# Designing a minibinder for ATP synthase subunit delta

The target is bacterial ATP synthase subunit delta, which helps connect the enzyme's catalytic head to its peripheral stalk.

Target sequence: MRTQVIPRRYAEAFFHAIVRLDLDRHLNDFRSFLALWQSTPDLRSFLLNPAILTDRKVHLIRASFTGPGPCFTADFLHLLVRRNRLGFLDDIAEHLEALVRRHRNILGVRVQSAVPLHPDEEAALVKKLETWHHGPIELHVEVKPELQGGLLIFMEDKIIDTTVRHRFARLAEAMQKLRFEAPETTGRSSPGA

The site is mostly helical, combining nonpolar side chains with charged ones, especially arginines.

Starting binder, 63 residues: MSRRKIIDDKGFIYEIFTKEEMEEIYEEYYLGFGFENFEDFLNFKNAFPFKEDGKEKIKVRKN

In silico complex, binder last:
């Protein structure tokens, strides 16, 4: 298992800074570079090659940002190059996106169902989850035919298993029990904090 | 935002900060990145202390 301490620390430091500067601008700069990085094997090979001078790598990185003036995201990538941590970029991005979701109070929910959900069922599920969470929901539905019925609902650190016919009423009951069992410091009134 | 710039005899362009401004930038945005001290941060930024009229200033190389 790869350690996540290093990429988590870099993601936390970067997030802390861009929230104070301009979260959306610097987050978009980072996402744009990440997309280029993930889609361009020659770029990755160049930037990860230890025989290439830091100045050359940094020059290429800064050239990929077309705006005038200083770019905090370019400074961050420069620091990763200087410390030989650019290999963690994908892991850093994953941690960063989790921090952004928590900051925006977005609850990520993954649902597995034996059959596709009807649009009305999906909308009702989102509405119930939004009511319980008191904030926006990012729902991802997977069809898993090997399930014999009901829903498996994954919320970050919890799994809710419901069964057929009255799935949404049973979900509401299960969610209510979670609120009374959780410690106050991780209460469901402020998920992601 | 207009910031004072100077050009040296080798053609390098610098933006001029007070020491206090650069310390605030360091503490607000860069403290979490594990620099050993403020001087280490200045080296990373290509920033050089100097004195002007008895006051401490910092010039940051832009090119």
């Amino acid at each position: 298992m790869r350690t996540q301490v290093i990429p988590r620390r870099y993601a936390e430091a970067f997030f802390h800074a861009i929230v104070r500067l301009d979260l959306d601008r610097h987050l978009n700069d980072f996402r744009s570079f990440l997309a280029l990085w993930q889609s361009t094997p020659d770029l990755r090979s160049f930037l990860l090659n230890p025989a290439i001078l830091t100045d050359r790598k940094v020059h290429l990185i800064r050239a990929s940002f077309t705006g005038p003036g200083p770019c905090f995201t370019a400074d961050f990538l420069h620091l990763l190059v200087r410390r030989n941590r650019l290999g963690f970029l994908d892991d850093i991005a994953e941690h960063l996106e989790a921090l952004v979701r928590r900051h925006r109070n977005i609850l990520g929910v993954r649902v597995q169902s034996a059959v596709p959900l009807h649009p009305d069922e999906e909308a009702a599920l989102v509405k119930k989850l939004e009511t319980w969470h008191h904030g926006p929901i990012e729902l991802h539905v997977e069809v898993k035919p090997e399930l014999q019925g009901g829903l498996l609902i994954f919320m970050e650190d919890k799994i809710i298993d419901t069964t057929v016919r009255h799935r949404f009423a049973r979900l509401a009951e299960a969610m209510q029990k979670l609120r009374f069992e959780a410690p106050e410091t991780t209460g469901r009134s402020s998920p992601g904090a | 935002m207009s910031r004072r710039k100077i050009i040296d005899d080798k053609g390098f362009i610098y933006e001029i900060f007070t020491k206090e401004e650069m310390e605030e930038i360091y503490e607000e945005y860069y403290l979490g990145f594990g620099f050993e001290n403020f001087e280490d941060f200045l080296n990373f930024k290509n920033a050089f202390p100097f004195k002007e009229d008895g006051k401490e200033k910092i010039k940051v190389r832009k090119n």

All structures and outcomes here come from computation, and none has been measured experimentally. Mutations are always in the binder, and each variant is compared with the parent sequence, the best design up to that point.

## Variant 1

F44, in the binder's second helix, rests against target H78, L79 and R82. What does F44→L do?

Prediction: The variant ranks far worse, and no reliable binding pose emerges. Leucine is still hydrophobic but probably cannot cover the surface that the flat ring does.

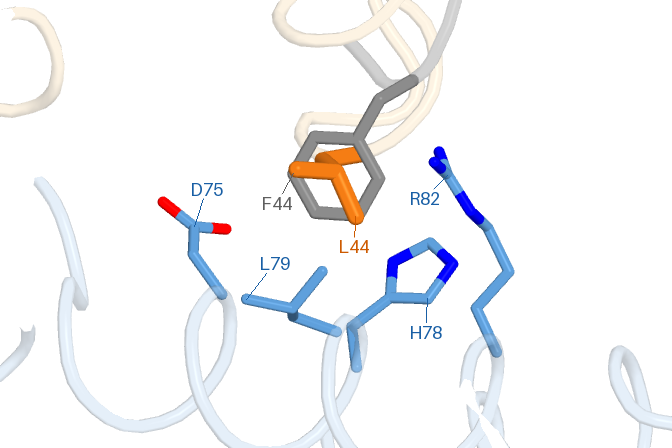
F44→L beside target D75, H78, L79 and R82, with the old side chain gray, the new one orange and target residues blue. Here and below, any dashes link polar atoms that lie close in one sampled model; the discussion ignores those that don't recur across predictions.

## Variant 2

Binder loop residue F35 leans on target L79. How does F35→M fare?

Prediction: It is expected to reduce affinity sharply, and the binder's placement becomes uncertain. A flexible chain may be a poor substitute for a rigid ring here.

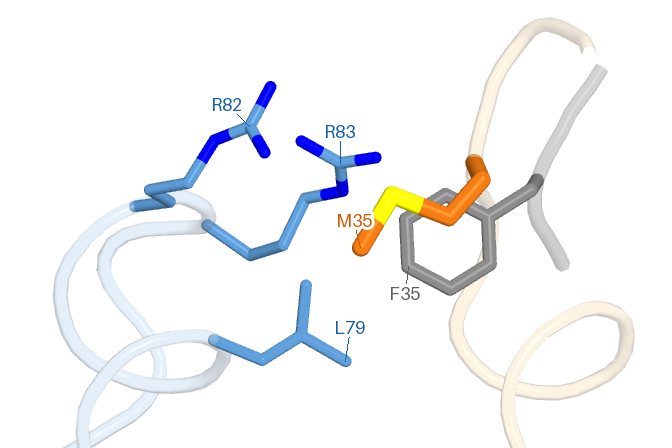
F35→M near target L79, R82 and R83.

## Variant 3

Y29, in the binder's first helix, touches target A17, R20 and L21, while K45, in the second, forms a salt bridge with target D75. What follows from Y29→F + K45→Q?

Prediction: The pair ranks much worse and yields no dependable pose. One mutation removes a hydroxyl and the other a positive charge, and either could be responsible.

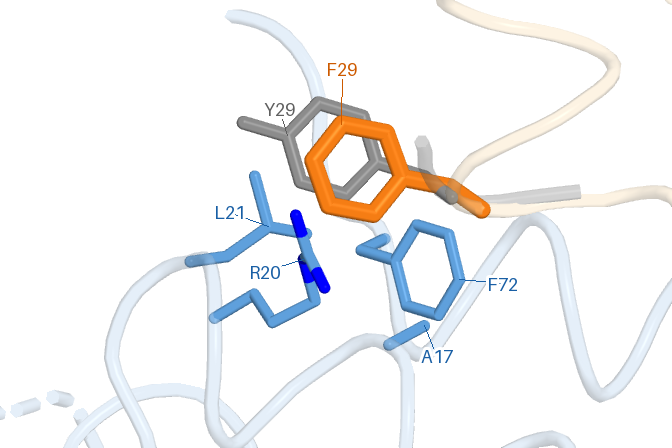
Y29→F with target A17, R20, L21 and F72.

## Variant 4

The binder's first-helix E28 lies against target R20, and its F44 against H78, L79 and R82. What about E28→P + F44→L?

Prediction: This ranks far below the parent sequence, with the docking unresolved. Proline can disrupt a helix, but F44→L alone is already very damaging, so proline's share is unknown.

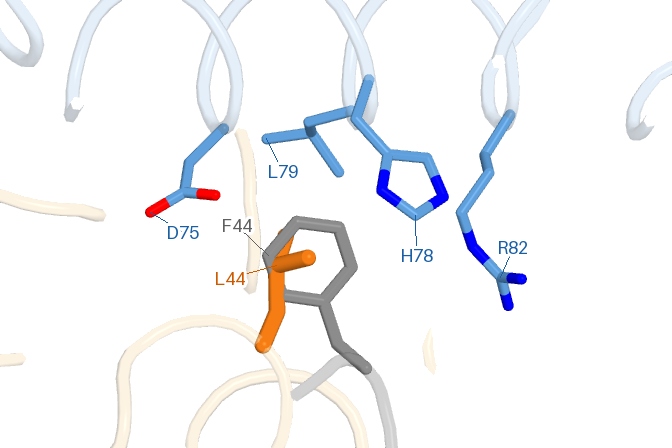
F44→L among target D75, H78, L79 and R82.

## Variant 5

What happens when F44→M replaces the ring lying on target H78, L79 and R82?

Prediction: A large reduction in affinity is expected, and no convincing complex forms. Like leucine, methionine is nonpolar but lacks a broad face, suggesting that shape matters.

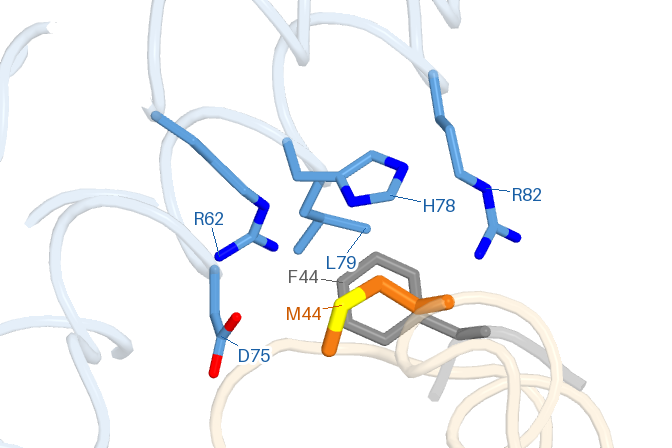
F44→M with target R62, D75, H78, L79 and R82.

## Variant 6

Binder Y29 meets target A17, R20 and L21, and binder F44 meets H78, L79 and R82. How does Y29→N + F44→L compare?

Prediction: It ranks far worse, without a trustworthy pose. Small, polar asparagine seems ill-suited to alanine and leucine neighbors, though F44→L could explain the result by itself.

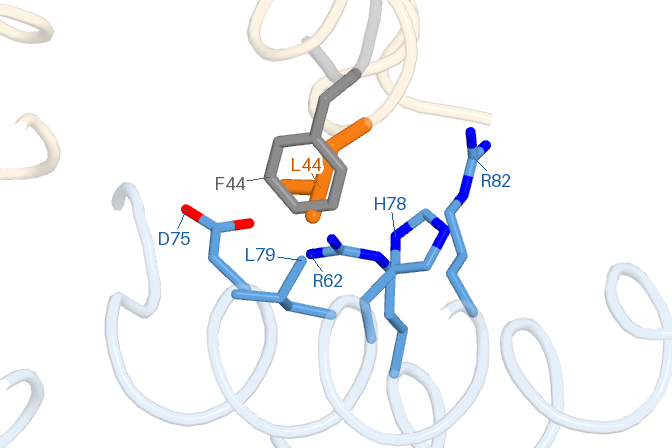
F44→L near target R62, D75, H78, L79 and R82.

## Variant 7

Binder loop residue F33 nestles among target A13, F14, F72, F76 and L79, its backbone hydrogen-bonded to R83. Binder K62, also in a loop, only grazes target P70. What is the effect of F33→W + K62→I?

Prediction: The variant ranks better and becomes the parent sequence, carrying both mutations forward. W33 keeps the bond to target R83, adds one to the backbone of A13, and contacts A13, A17, D75, F76 and L79. Binder Y29 now reaches target F72, and Y30 settles against D75.

I62 makes no lasting contact, so the likelier contributor is tryptophan, whose larger ring also carries a hydrogen-bond donor. Neither mutation is tested alone, however.

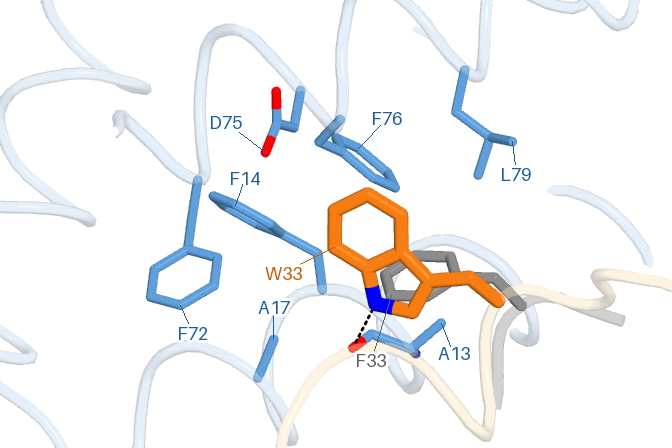
F33→W amid target A13, F14, A17, F72, D75, F76 and L79.

## Variant 8

Binder F35 still sits on target L79, near R82 and R83. What does F35→E bring?

Prediction: Affinity is expected to fall steeply, and the pose can no longer be trusted. Despite the nearby arginines, a carboxylate is probably a poor cover for leucine.

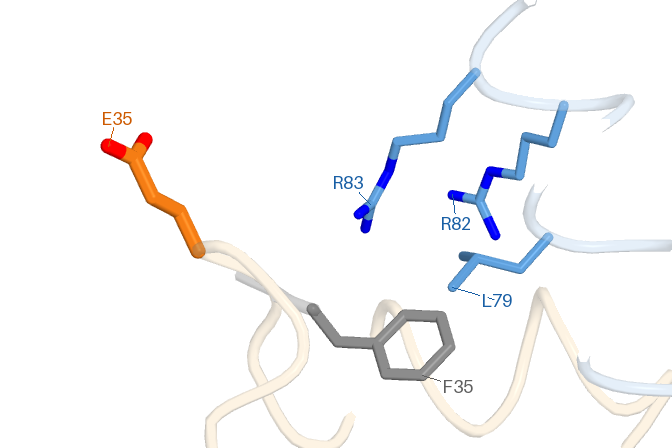
F35→E laid onto the earlier design's pose, with target L79, R82 and R83.

## Variant 9

With binder F35 on target L79 and binder K45 paired with target D75, how does F35→Y + K45→R rank?

Prediction: It ranks much worse. Y35 retains L79 and R45 retains the salt bridge, but R45 also presses against the like-charged target R62. Binder W33 gains target F14 but loses its bond to R83, binder D40 loses its salt bridge to R82, and F44 leaves D75. Charge repulsion or the added hydroxyl might be the cause.

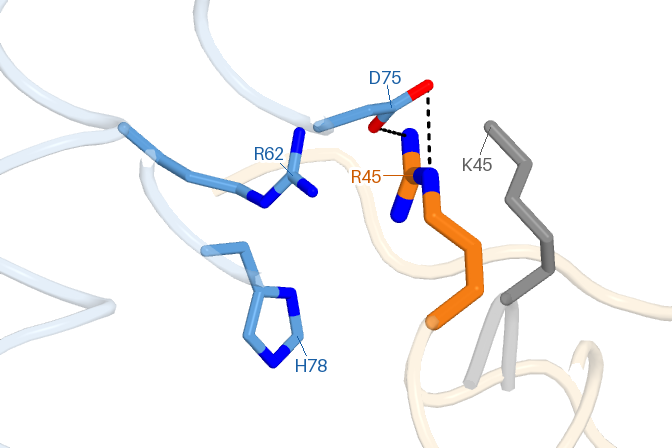
K45→R beside target R62, D75 and H78.

## Variant 10

What comes of F35→L, which puts a branched side chain where the ring meets target L79?

Prediction: This is expected to reduce affinity. L35 merely brushes target L79, R82 and R83, while binder W33 loses its bond to R83 and F44 loses contact with R82. Phenylalanine's size and shape may help seat the whole loop.

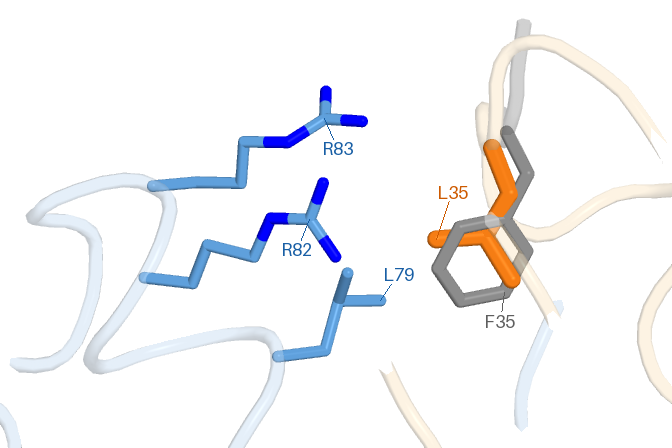
F35→L with target L79, R82 and R83.

## Variant 11

In the current parent sequence, F44 spans target D75, H78, L79 and R82. What does F44→H change?

Prediction: The ranking drops a long way. H44 hydrogen-bonds to target D75 and stays against H78 and L79, but no longer touches R82. The new bond apparently cannot compensate for a smaller, more polar ring.

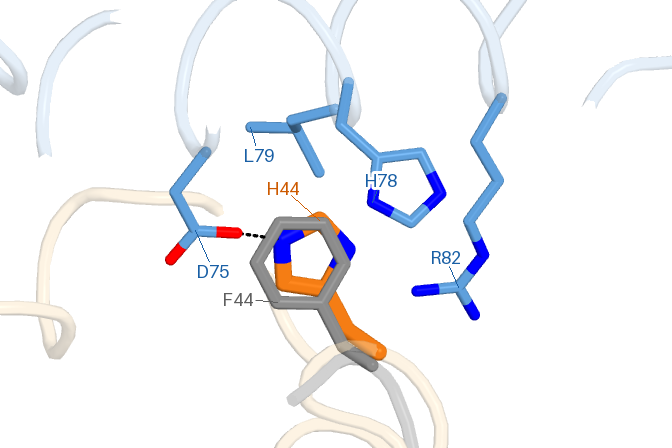
F44→H beside target D75, H78, L79 and R82.

## Variant 12

Y30, in the binder's first helix, lies against target F72 and D75 and hydrogen-bonds to the latter. How does Y30→M do?

Prediction: The variant ranks far worse, and no clear binding position is found. Methionine offers neither an aromatic ring nor a hydroxyl, and both plausibly matter.

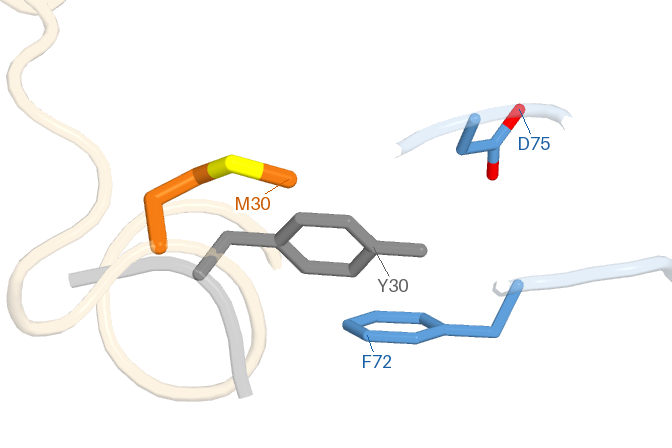
Y30→M near target F72 and D75.

## Variant 13

The parent sequence now carries W33 and I62, with F44 on target D75, H78, L79 and R82. What does F44→M do in this setting?

Prediction: It ranks worse, though less severely than before. M44 contacts target D75, H78 and L79 and makes a backbone hydrogen bond with H78, but misses R82. Binder W33 loses its bond to target R83 and gains F14, D40 gains a salt bridge to R83, and K45 packs against D75. The improved parent may cushion the loss of the ring.

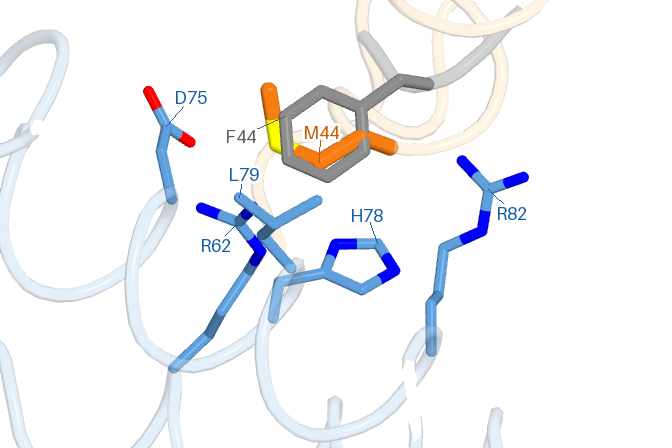
F44→M among target R62, D75, H78, L79 and R82.

## Variant 14

Binder Y29 touches target A17, L21 and F72, and its neighbor Y30 engages F72 and D75. What results from Y29→L + Y30→H?

Prediction: The pair is expected to reduce affinity greatly. L29 keeps target A17 and L21 and trades F72 for R20, while H30 loses D75 and scarcely reaches F72. Binder W33 gains F72 but gives up A17 and A13, including the hydrogen bond. Shorter side chains may let this region shift, though the two mutations' effects cannot be separated.

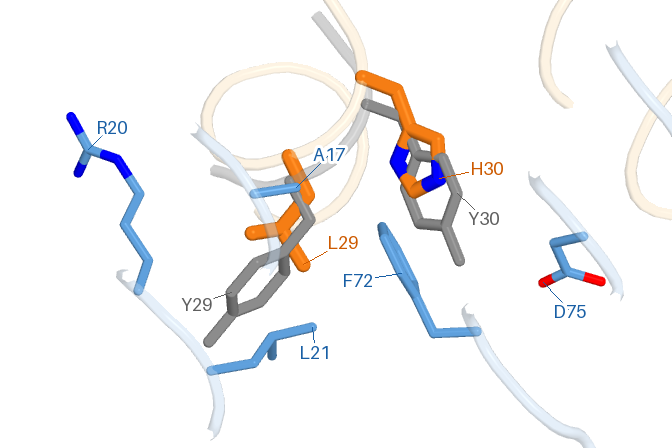
Y29→L + Y30→H with target A17, R20, L21, F72 and D75.

## Variant 15

N46, in a loop just past the binder's second helix, has no consistent contact with the target. What does N46→Y do?

Prediction: It is expected to enhance affinity, and it is kept. Y46 hydrogen-bonds to target D55 and lies against V58 and H78, while binder K45 now packs against D75. Tyrosine probably suits this edge of the site because its ring covers nonpolar surface and its hydroxyl can reach an acid.

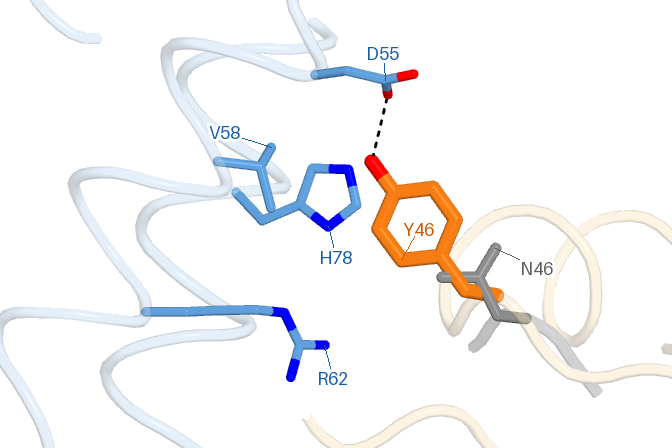
N46→Y beside target D55, V58, R62 and H78.

## The final design

The best design is variant 15, carrying F33→W + K62→I + N46→Y. It ranks far better than the start, and its interface is predicted with confidence.

Final sequence: MSRRKIIDDKGFIYEIFTKEEMEEIYEEYYLGWGFENFEDFLNFKYAFPFKEDGKEKIKVRIN

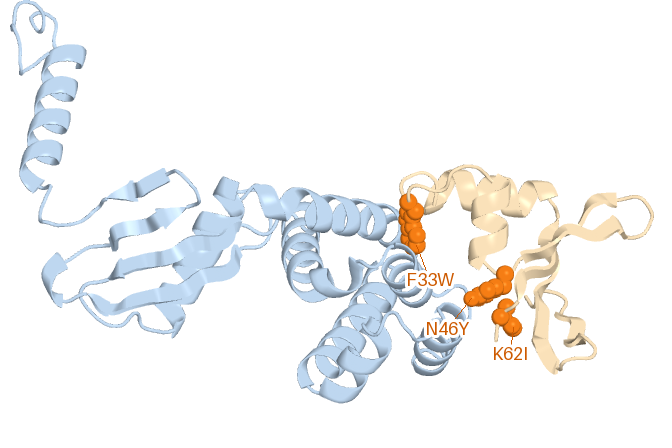
The final complex, with the target pale blue, the binder pale orange and side chains that differ from the start as orange spheres.

## What this target wants

The predictions favor a set of aromatic side chains on the binder. Y29 covers target A17, R20, L21 and F72, and Y30 combines packing on F72 with a hydrogen bond to D75. W33 lies among A13, A17, F76 and L79, with hydrogen bonds to A13 and R83. Phenylalanine is preferred at binder positions 35 and 44, both against target L79, and Y46 extends the interface to D55 and V58.

Salt bridges flank these rings, joining binder E28, D40 and K45 to target R20, R82 and D75, respectively. Their individual value is untested, and K45 sits close to the positive target R62.

The predictions argue against leucine or methionine at binder positions 35 and 44, glutamate at 35, histidine at 44 and methionine at 30. Replacements at 28, 29 and 45 fare poorly too, but appear only alongside other mutations. Overall, the computed results favor keeping the existing contacts aromatic and adding rings that can both pack and hydrogen-bond.